The binder covered a largely helical patch on its target, an EthD family reductase from the Terrabacteria group, and reached across to the neighboring strands. This surface mixed hydrophobic side chains with charged ones and exposed backbone. All the structures and binding changes described here came from computation, not measurement.

The target sequence: MVKSIVVLKRRDGMSHQEFIEHWRHNHAPLVLGLPGVKRYVQNCPVEIPGKEPPYDGVAEVWFDSLEALRTAVTSPQWEVVLGDEKNFMGPTTKESVAVTVEEWEVPVQAVS

The starting binder, a nanobody numbered sequentially along its chain: QVQLQESGGGSVQAGGSLRLSCVASGSIIRDNIIDWYRQAPGKQRELVAGILPLGFIEYGDFVKGRFTISRDNAKNTVYLQMDSLKPEDTAVYYCAAIVPSLDKDAKTYWGHGTQVTVSS

Backbone model:
């Protein structure tokens, strides 16, 4: 199982709320249309006093394997996903961090 | 039209290093799979390294940690850093972009290749 993590910034002329609405409601179904997606999580920044979030969102997408990811990003649906990015993502997101990782979950000790 | 141009090939002694570059038109580097392949005389092309959208990287088994693929989206360039070169790495190295379309199977675009020669 592999996971991609993508940091997102909204396009110019769009409020953060407008970005979240488009991302959650218009873009998410398109991502879920990719072949082999096993899980998709959208992380919205929370307000932290004295700190402005440097990004508008963080996406996590899971696939069973590297081969499944390659299939997804060579599919016709990938073009649909890329086409929608112009509606809510800004040009500066071209420099956004995108990484593919393996998870090493450290268990929290259960209370017995 | 997708155009790819490799550079950085040349001759080097075994144990040496080379850095290959692949420059592409438009946003091809950011949005699509970019692979490096190599082909030695009398052999089939084989995958050296691939860099995919969403931060995924893969390497051919023979690489064994000697090569590193990276991407600079601002320059529309993918790099292949080749260290600890061996004579068996002698080949023409090709950059390829795999570009999906809405109605059709993905299309592969190839560069012209750059020669890498490793002498003992």

In the starting model, the binder's CDR1 lay along the helical residues from R70 to E85. Its CDR2 packed against the target's L66, L69, V73 and W78 and hydrogen-bonded to strand residue T100, while CDR3 covered the target's T74 and E79. Every swap below was made in the binder, on the best design so far, called the working design.

D35->N + S101->H rendered the binder more potent at binding the target, as predicted. In CDR1, D35 had formed a salt bridge with the target's R70, whereas N35 kept no steady contact. In CDR3, histidine only grazed the target's P76 and E79, as serine had. The binder's L54 gained a backbone-to-backbone hydrogen bond with the target's T100, but neither swap's own contacts explained the improvement. Both were carried forward.

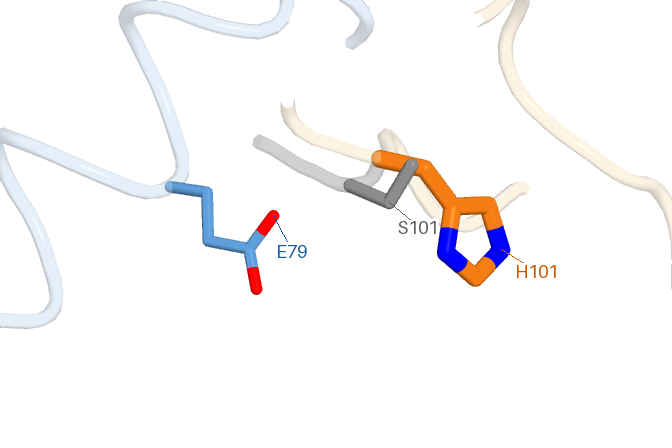
S101->H near the target's E79, with the old side chain gray, the new one orange and target residues blue. Dashes in these pictures mark polar contacts in a single prediction; a bond that most other predictions lack is treated as absent in the text.

Relative to the working design, I33->M + G55->V made the predicted interaction far weaker. I33 in CDR1 had packed against the target's R70, V73 and T74, and G55 in CDR2 had sat lightly against strand residues A98 to T100. The mutant could not be placed with confidence. Methionine may have fitted poorly, or valine may have crowded the strand; the pair could not distinguish these possibilities.

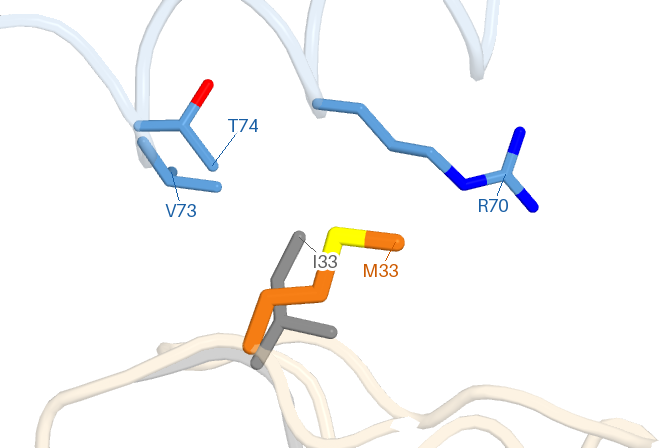
I33->M beside the target's R70, V73 and T74.

D31->N + A106->N left the binder less sticky toward the target in the model. D31 in CDR1 had made a backbone hydrogen bond to the target's W78 and packed on L82, close to the like-charged E85. A106 in CDR3 had only brushed the target's T74. No reliable pose emerged, and the loss could not be assigned to either swap.

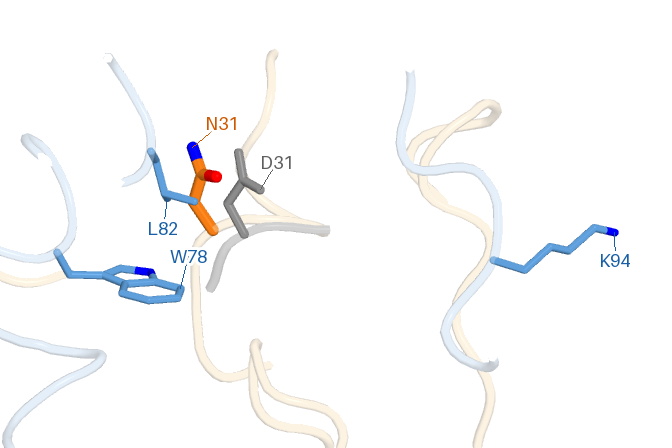
D31->N with the target's W78, L82 and K94.

With L102->F, the binder was expected to bind less readily. This CDR3 leucine had packed on the target's E79 and made a backbone hydrogen bond to it. The mutant's position was uncertain, perhaps because a rigid ring could not settle where leucine had.

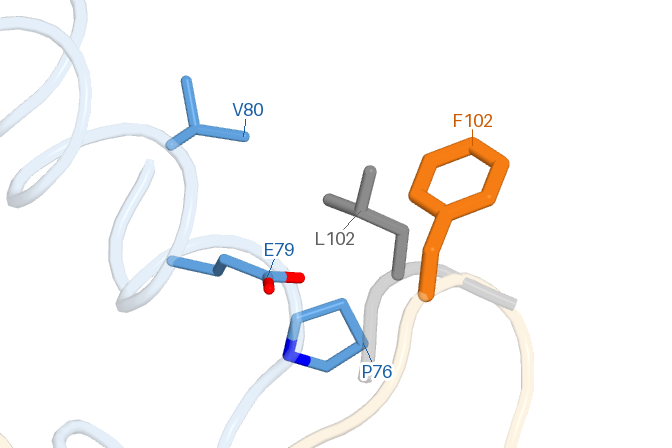
L102->F near the target's P76, E79 and V80.

P100->Q + H101->L rendered the binder far less potent by prediction. In CDR3, P100 had nestled against the target's T74, S75 and W78, while H101 lay at the fringe. The model found no convincing complex. Proline's closer involvement made its replacement the likelier cause, though the swaps were not separated.

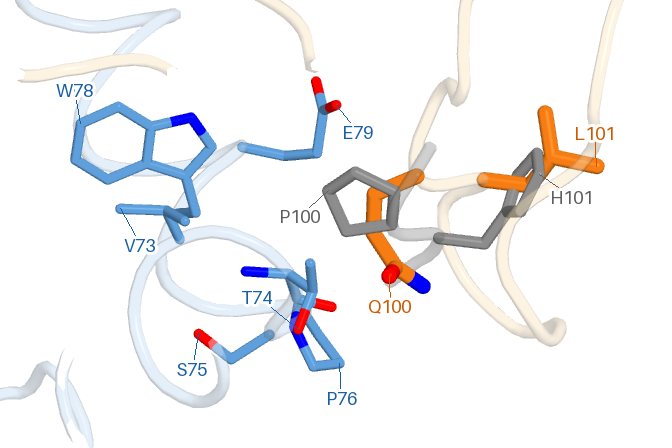
P100->Q + H101->L along the target's V73 to E79.

Compared with the working design, P100->S made the modelled interaction stronger. Serine kept the packing on the target's T74 and W78, gave up S75 and added a hydrogen bond to E79. The binder's A106 also came to rest on T74. A small hydrogen-bond donor seemed to suit this spot beside a carboxylate, and the swap was kept.

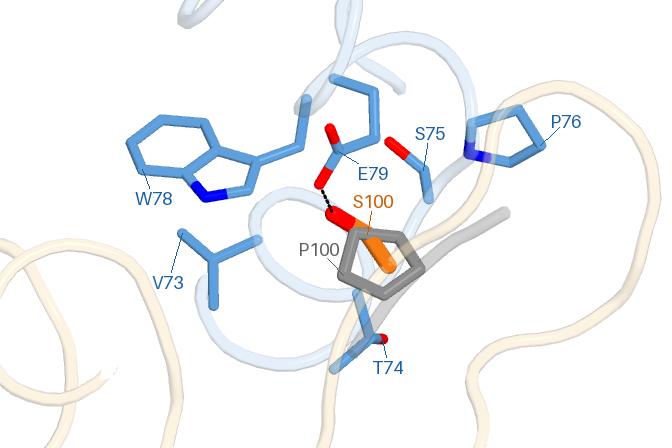
P100->S along the target's V73 to E79.

R30->D made the binder much less sticky in the prediction. The CDR1 arginine had packed on the target's K94, and the mutant had no dependable pose. Aspartate shortened the side chain and put negative charge near the target's acidic E85, either of which could have hurt.

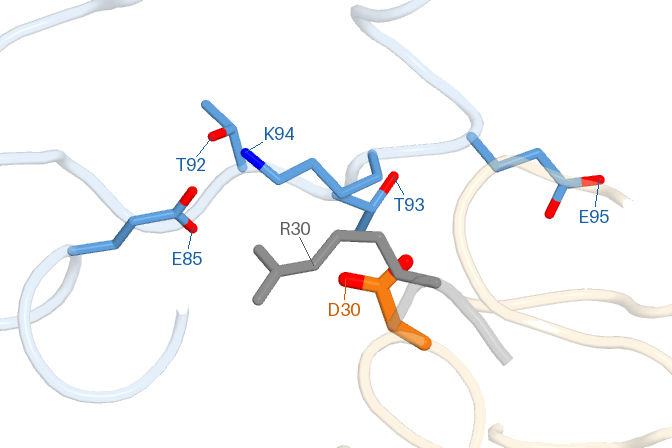
R30->D near the target's E85 and K94.

Given D31->N alone, the binder was predicted to bind more readily. Asparagine preserved the backbone hydrogen bond to the target's W78 and the packing on L82, while removing the like charge near E85. Relief of that repulsion was the likely benefit, and the swap was carried forward. This cast suspicion on A106->N in the earlier pair, although the working design had changed in between.

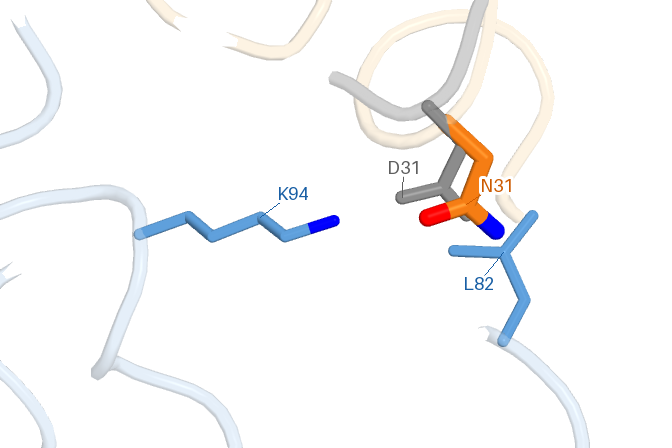
D31->N with the target's L82 and K94.

S100->R rendered the binder far less potent in the model. Serine had packed against the target's T74, W78 and E79 and hydrogen-bonded to E79. Arginine might in principle have paired with that glutamate, but no credible pose was found. Together with the glutamine mutant, this suggested room for only a compact residue.

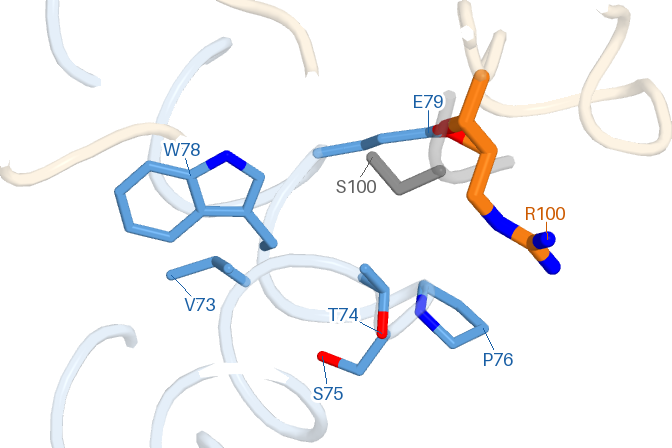
S100->R along the target's V73 to E79.

Against the working design, N35->D made the predicted interaction neither stronger nor weaker. The salt bridge to the target's R70 returned, and the binder's E58 and I98 gained packing on the target's L66 and T74, respectively. However, the binder's R30 lost a salt bridge it had by then formed with the target's E85. These changes may have cancelled out, and N35 stayed.

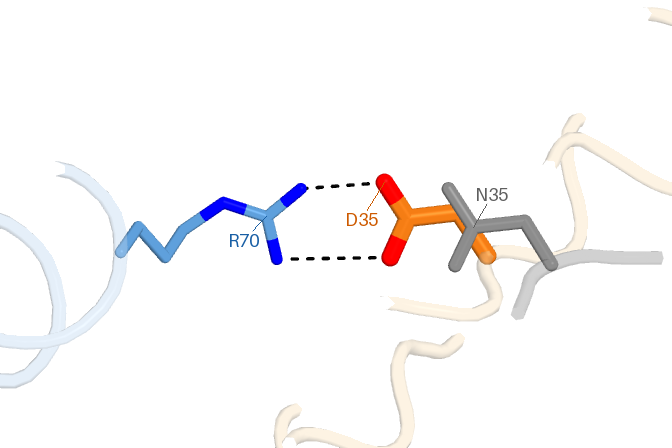
N35->D beside the target's R70.

R30->G left the binder far less sticky by computation. Glycine removed the side chain that bridged to the target's E85, and the complex became uncertain. Since both aspartate and glycine fared badly, arginine's reach and positive charge probably mattered in themselves.

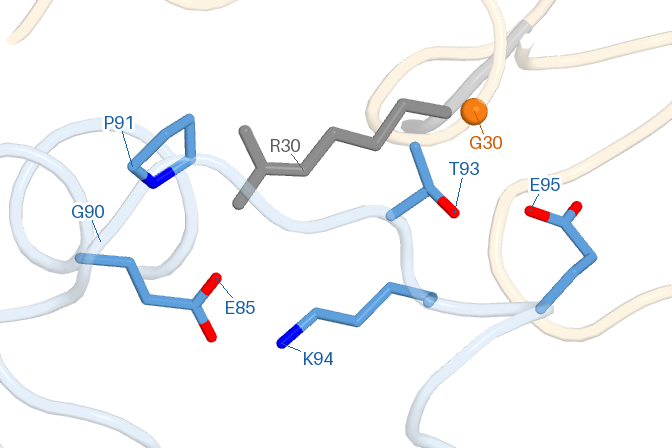
R30->G near the target's E85 and K94.

Carrying L54->G, the binder was expected to bind much less readily. This CDR2 leucine had packed among the target's S4, L69 and W78, with a backbone hydrogen bond to T100. The mutant could not be positioned reliably. Glycine presumably left that largely hydrophobic space empty and loosened the loop.

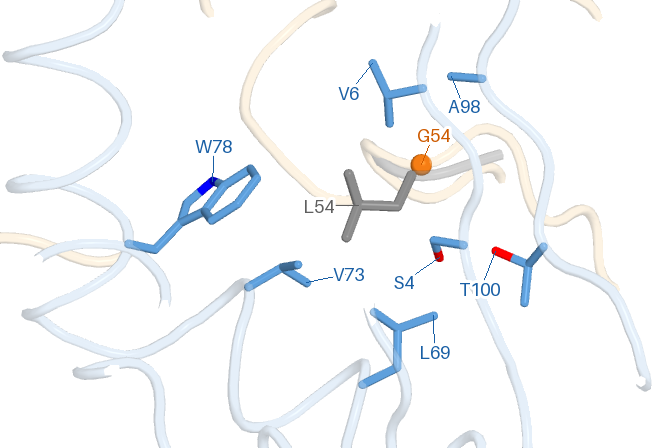
L54->G laid onto the working design's pose, near the target's S4, L69, W78 and T100.

L54->N also rendered the binder far less potent in the prediction, with no trustworthy pose. Asparagine was closer to leucine in size, but offered a polar amide to the target's L69 and W78. The two mutants together implied that this site needed nonpolar bulk.

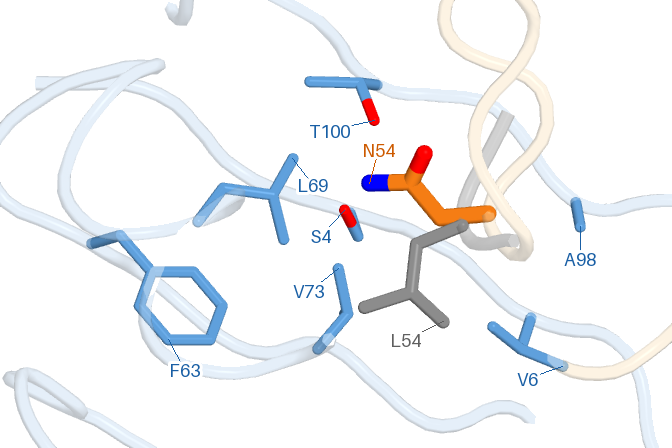
L54->N laid onto the working design's pose, near the target's S4, V6, L69 and T100.

Relative to the working design, G55->I + I98->M made the computed interaction far weaker. G55 had skirted the target's A98 to T100, and I98 in CDR3 had made only glancing contact with the target's T74. The model gave no firm placement. As with valine earlier, a branched residue at position 55 may have obstructed the strand, but a second swap again clouded the cause.

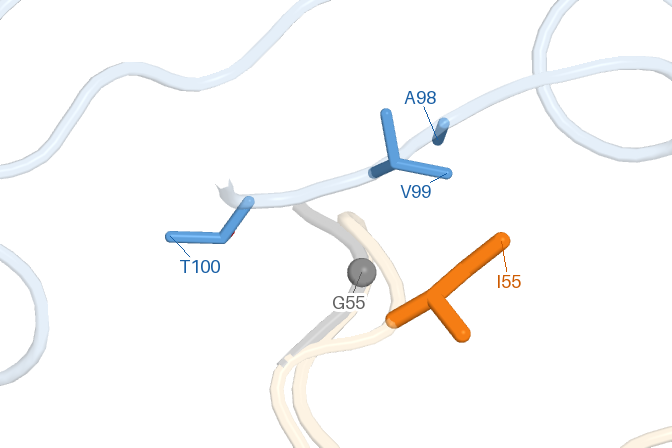
G55->I laid onto the working design's pose, beside the target's A98, V99 and T100.

L52->R + I98->Q made the binder much less sticky in the model. L52 in CDR2 had packed on the target's R70, while I98 remained at the edge of the target's T74. No clear binding arrangement survived. Placing one arginine against another could have caused repulsion, although the glutamine may have contributed too.

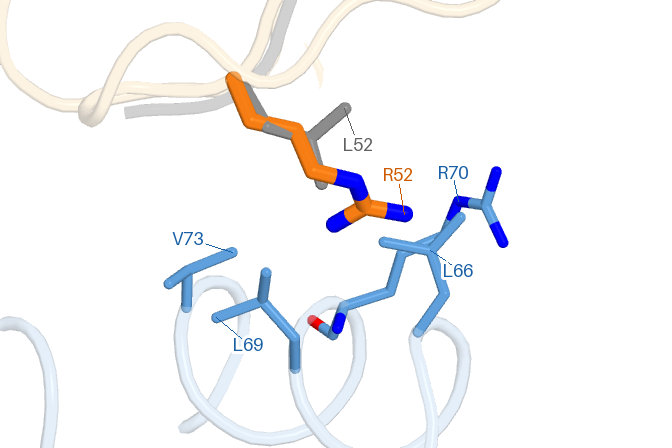
L52->R laid onto the working design's pose, near the target's L66, L69, R70 and V73.

With N32->Y, the binder was predicted to bind more readily. The CDR1 asparagine had made no lasting contact, whereas tyrosine packed on the target's W78, E79 and L82 and hydrogen-bonded to E79. A ring with a hydroxyl appeared well matched to this mixed surface. The binder's S100 lost its packing on W78, and A106 lost its packing on T74, but the swap was kept.

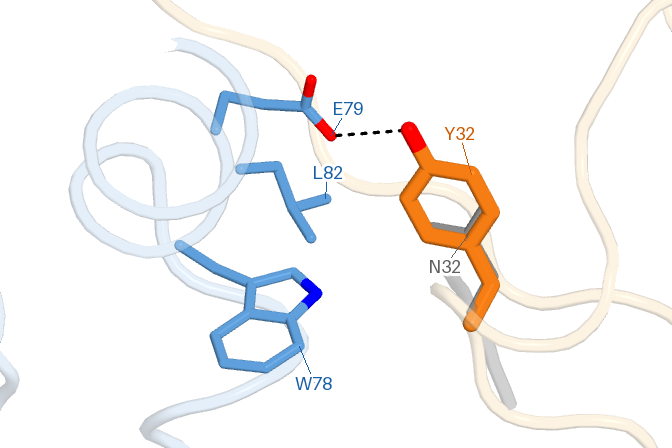
N32->Y with the target's W78, E79 and L82.

I98->W rendered the binder far less potent by prediction, and its pose became doubtful. Isoleucine had scarcely reached the target's T74, so lost contacts explained little. Every mutant altering this position had fared badly, hinting that isoleucine supported the binder's own loop structure.

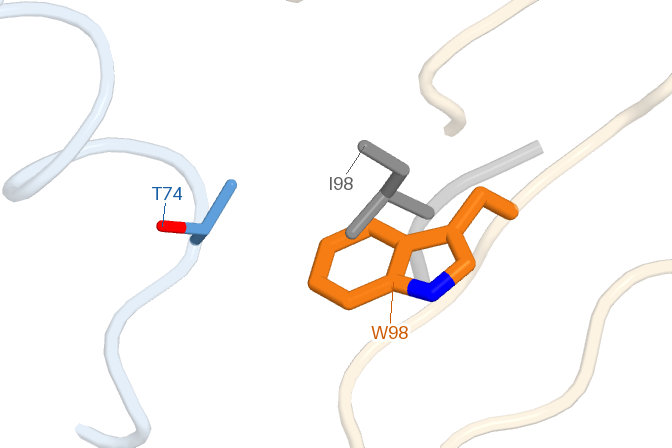
I98->W beside the target's T74.

Compared with the working design, G55->D made the modelled interaction far weaker. Glycine had formed a backbone-to-backbone hydrogen bond with the target's T100, and the mutant had no secure pose. This single swap supported the reading from valine and isoleucine: a side chain here probably blocked the close approach or disfavored the loop's shape.

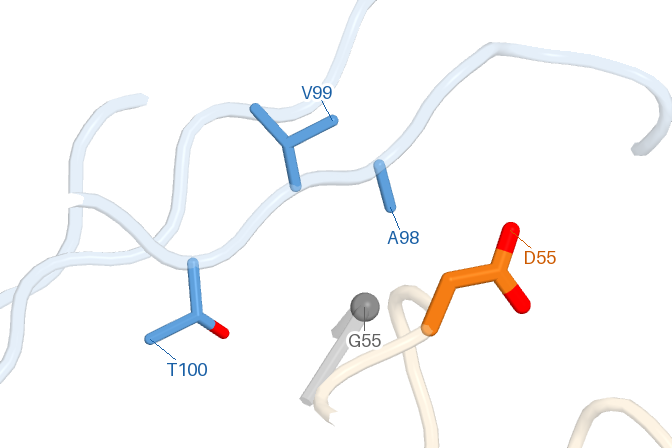
G55->D laid onto the working design's pose, beside the target's A98, V99 and T100.

I33->L left the binder far less sticky in the prediction. Isoleucine had packed on the target's R70 and V73, and the leucine mutant could not be confidently placed. Leucine and the earlier methionine were both hydrophobic, so isoleucine's particular branching seemed to matter.

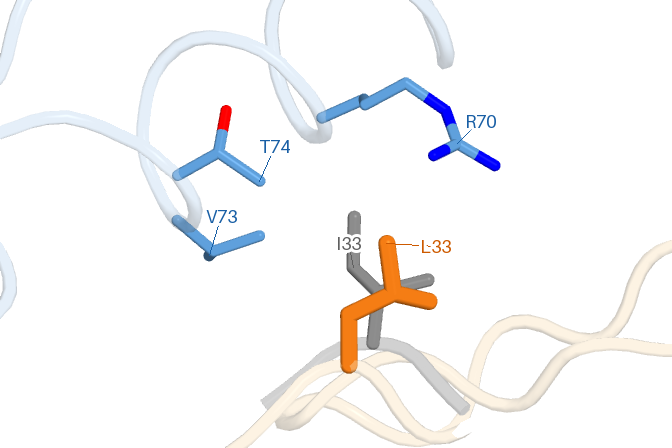
I33->L beside the target's R70, V73 and T74.

The best design overall carried D31->N + N32->Y + D35->N + P100->S + S101->H. It had a confidently modelled interface and was predicted to bind far better than the starting nanobody.

Its sequence: QVQLQESGGGSVQAGGSLRLSCVASGSIIRNYIINWYRQAPGKQRELVAGILPLGFIEYGDFVKGRFTISRDNAKNTVYLQMDSLKPEDTAVYYCAAIVSHLDKDAKTYWGHGTQVTVSS

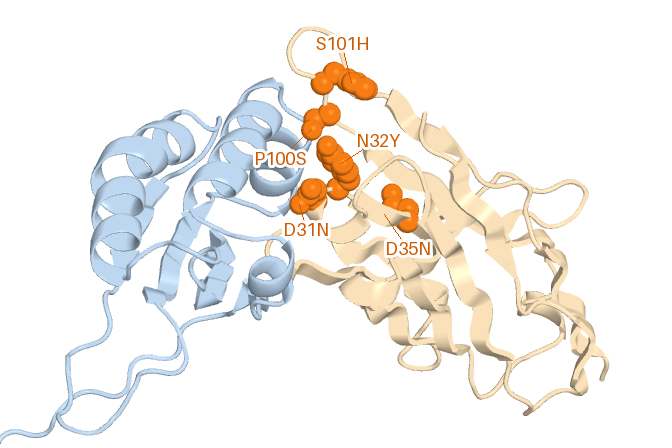
The whole final complex, with the target pale blue, the binder pale orange and the side chains that differ from the start as orange spheres.

On the strand side of this target, the predictions favored a hydrophobic leucine at binder position 54 against the target's W78, and glycine at 55 for backbone pairing with the target's T100. The binder's L52, P53 and F56 completed the packing over the target's L66, L69 and V73, and its E58 paired with R70, though none of these was tested alone.

Along the helices, the predictions favored arginine at binder position 30 and neutral asparagine at 31 near the target's E85. They also favored tyrosine at 32 and a small serine at 100, both hydrogen-bonding to the target's E79, with isoleucine retained at 33 and 98 and leucine at 102. A salt bridge from binder position 35 appeared optional. The changes to avoid, by these predictions, were negative charge near the target's E85, a side chain at binder position 55, a polar or missing one at 54, long ones at 100, and even close substitutes for I33.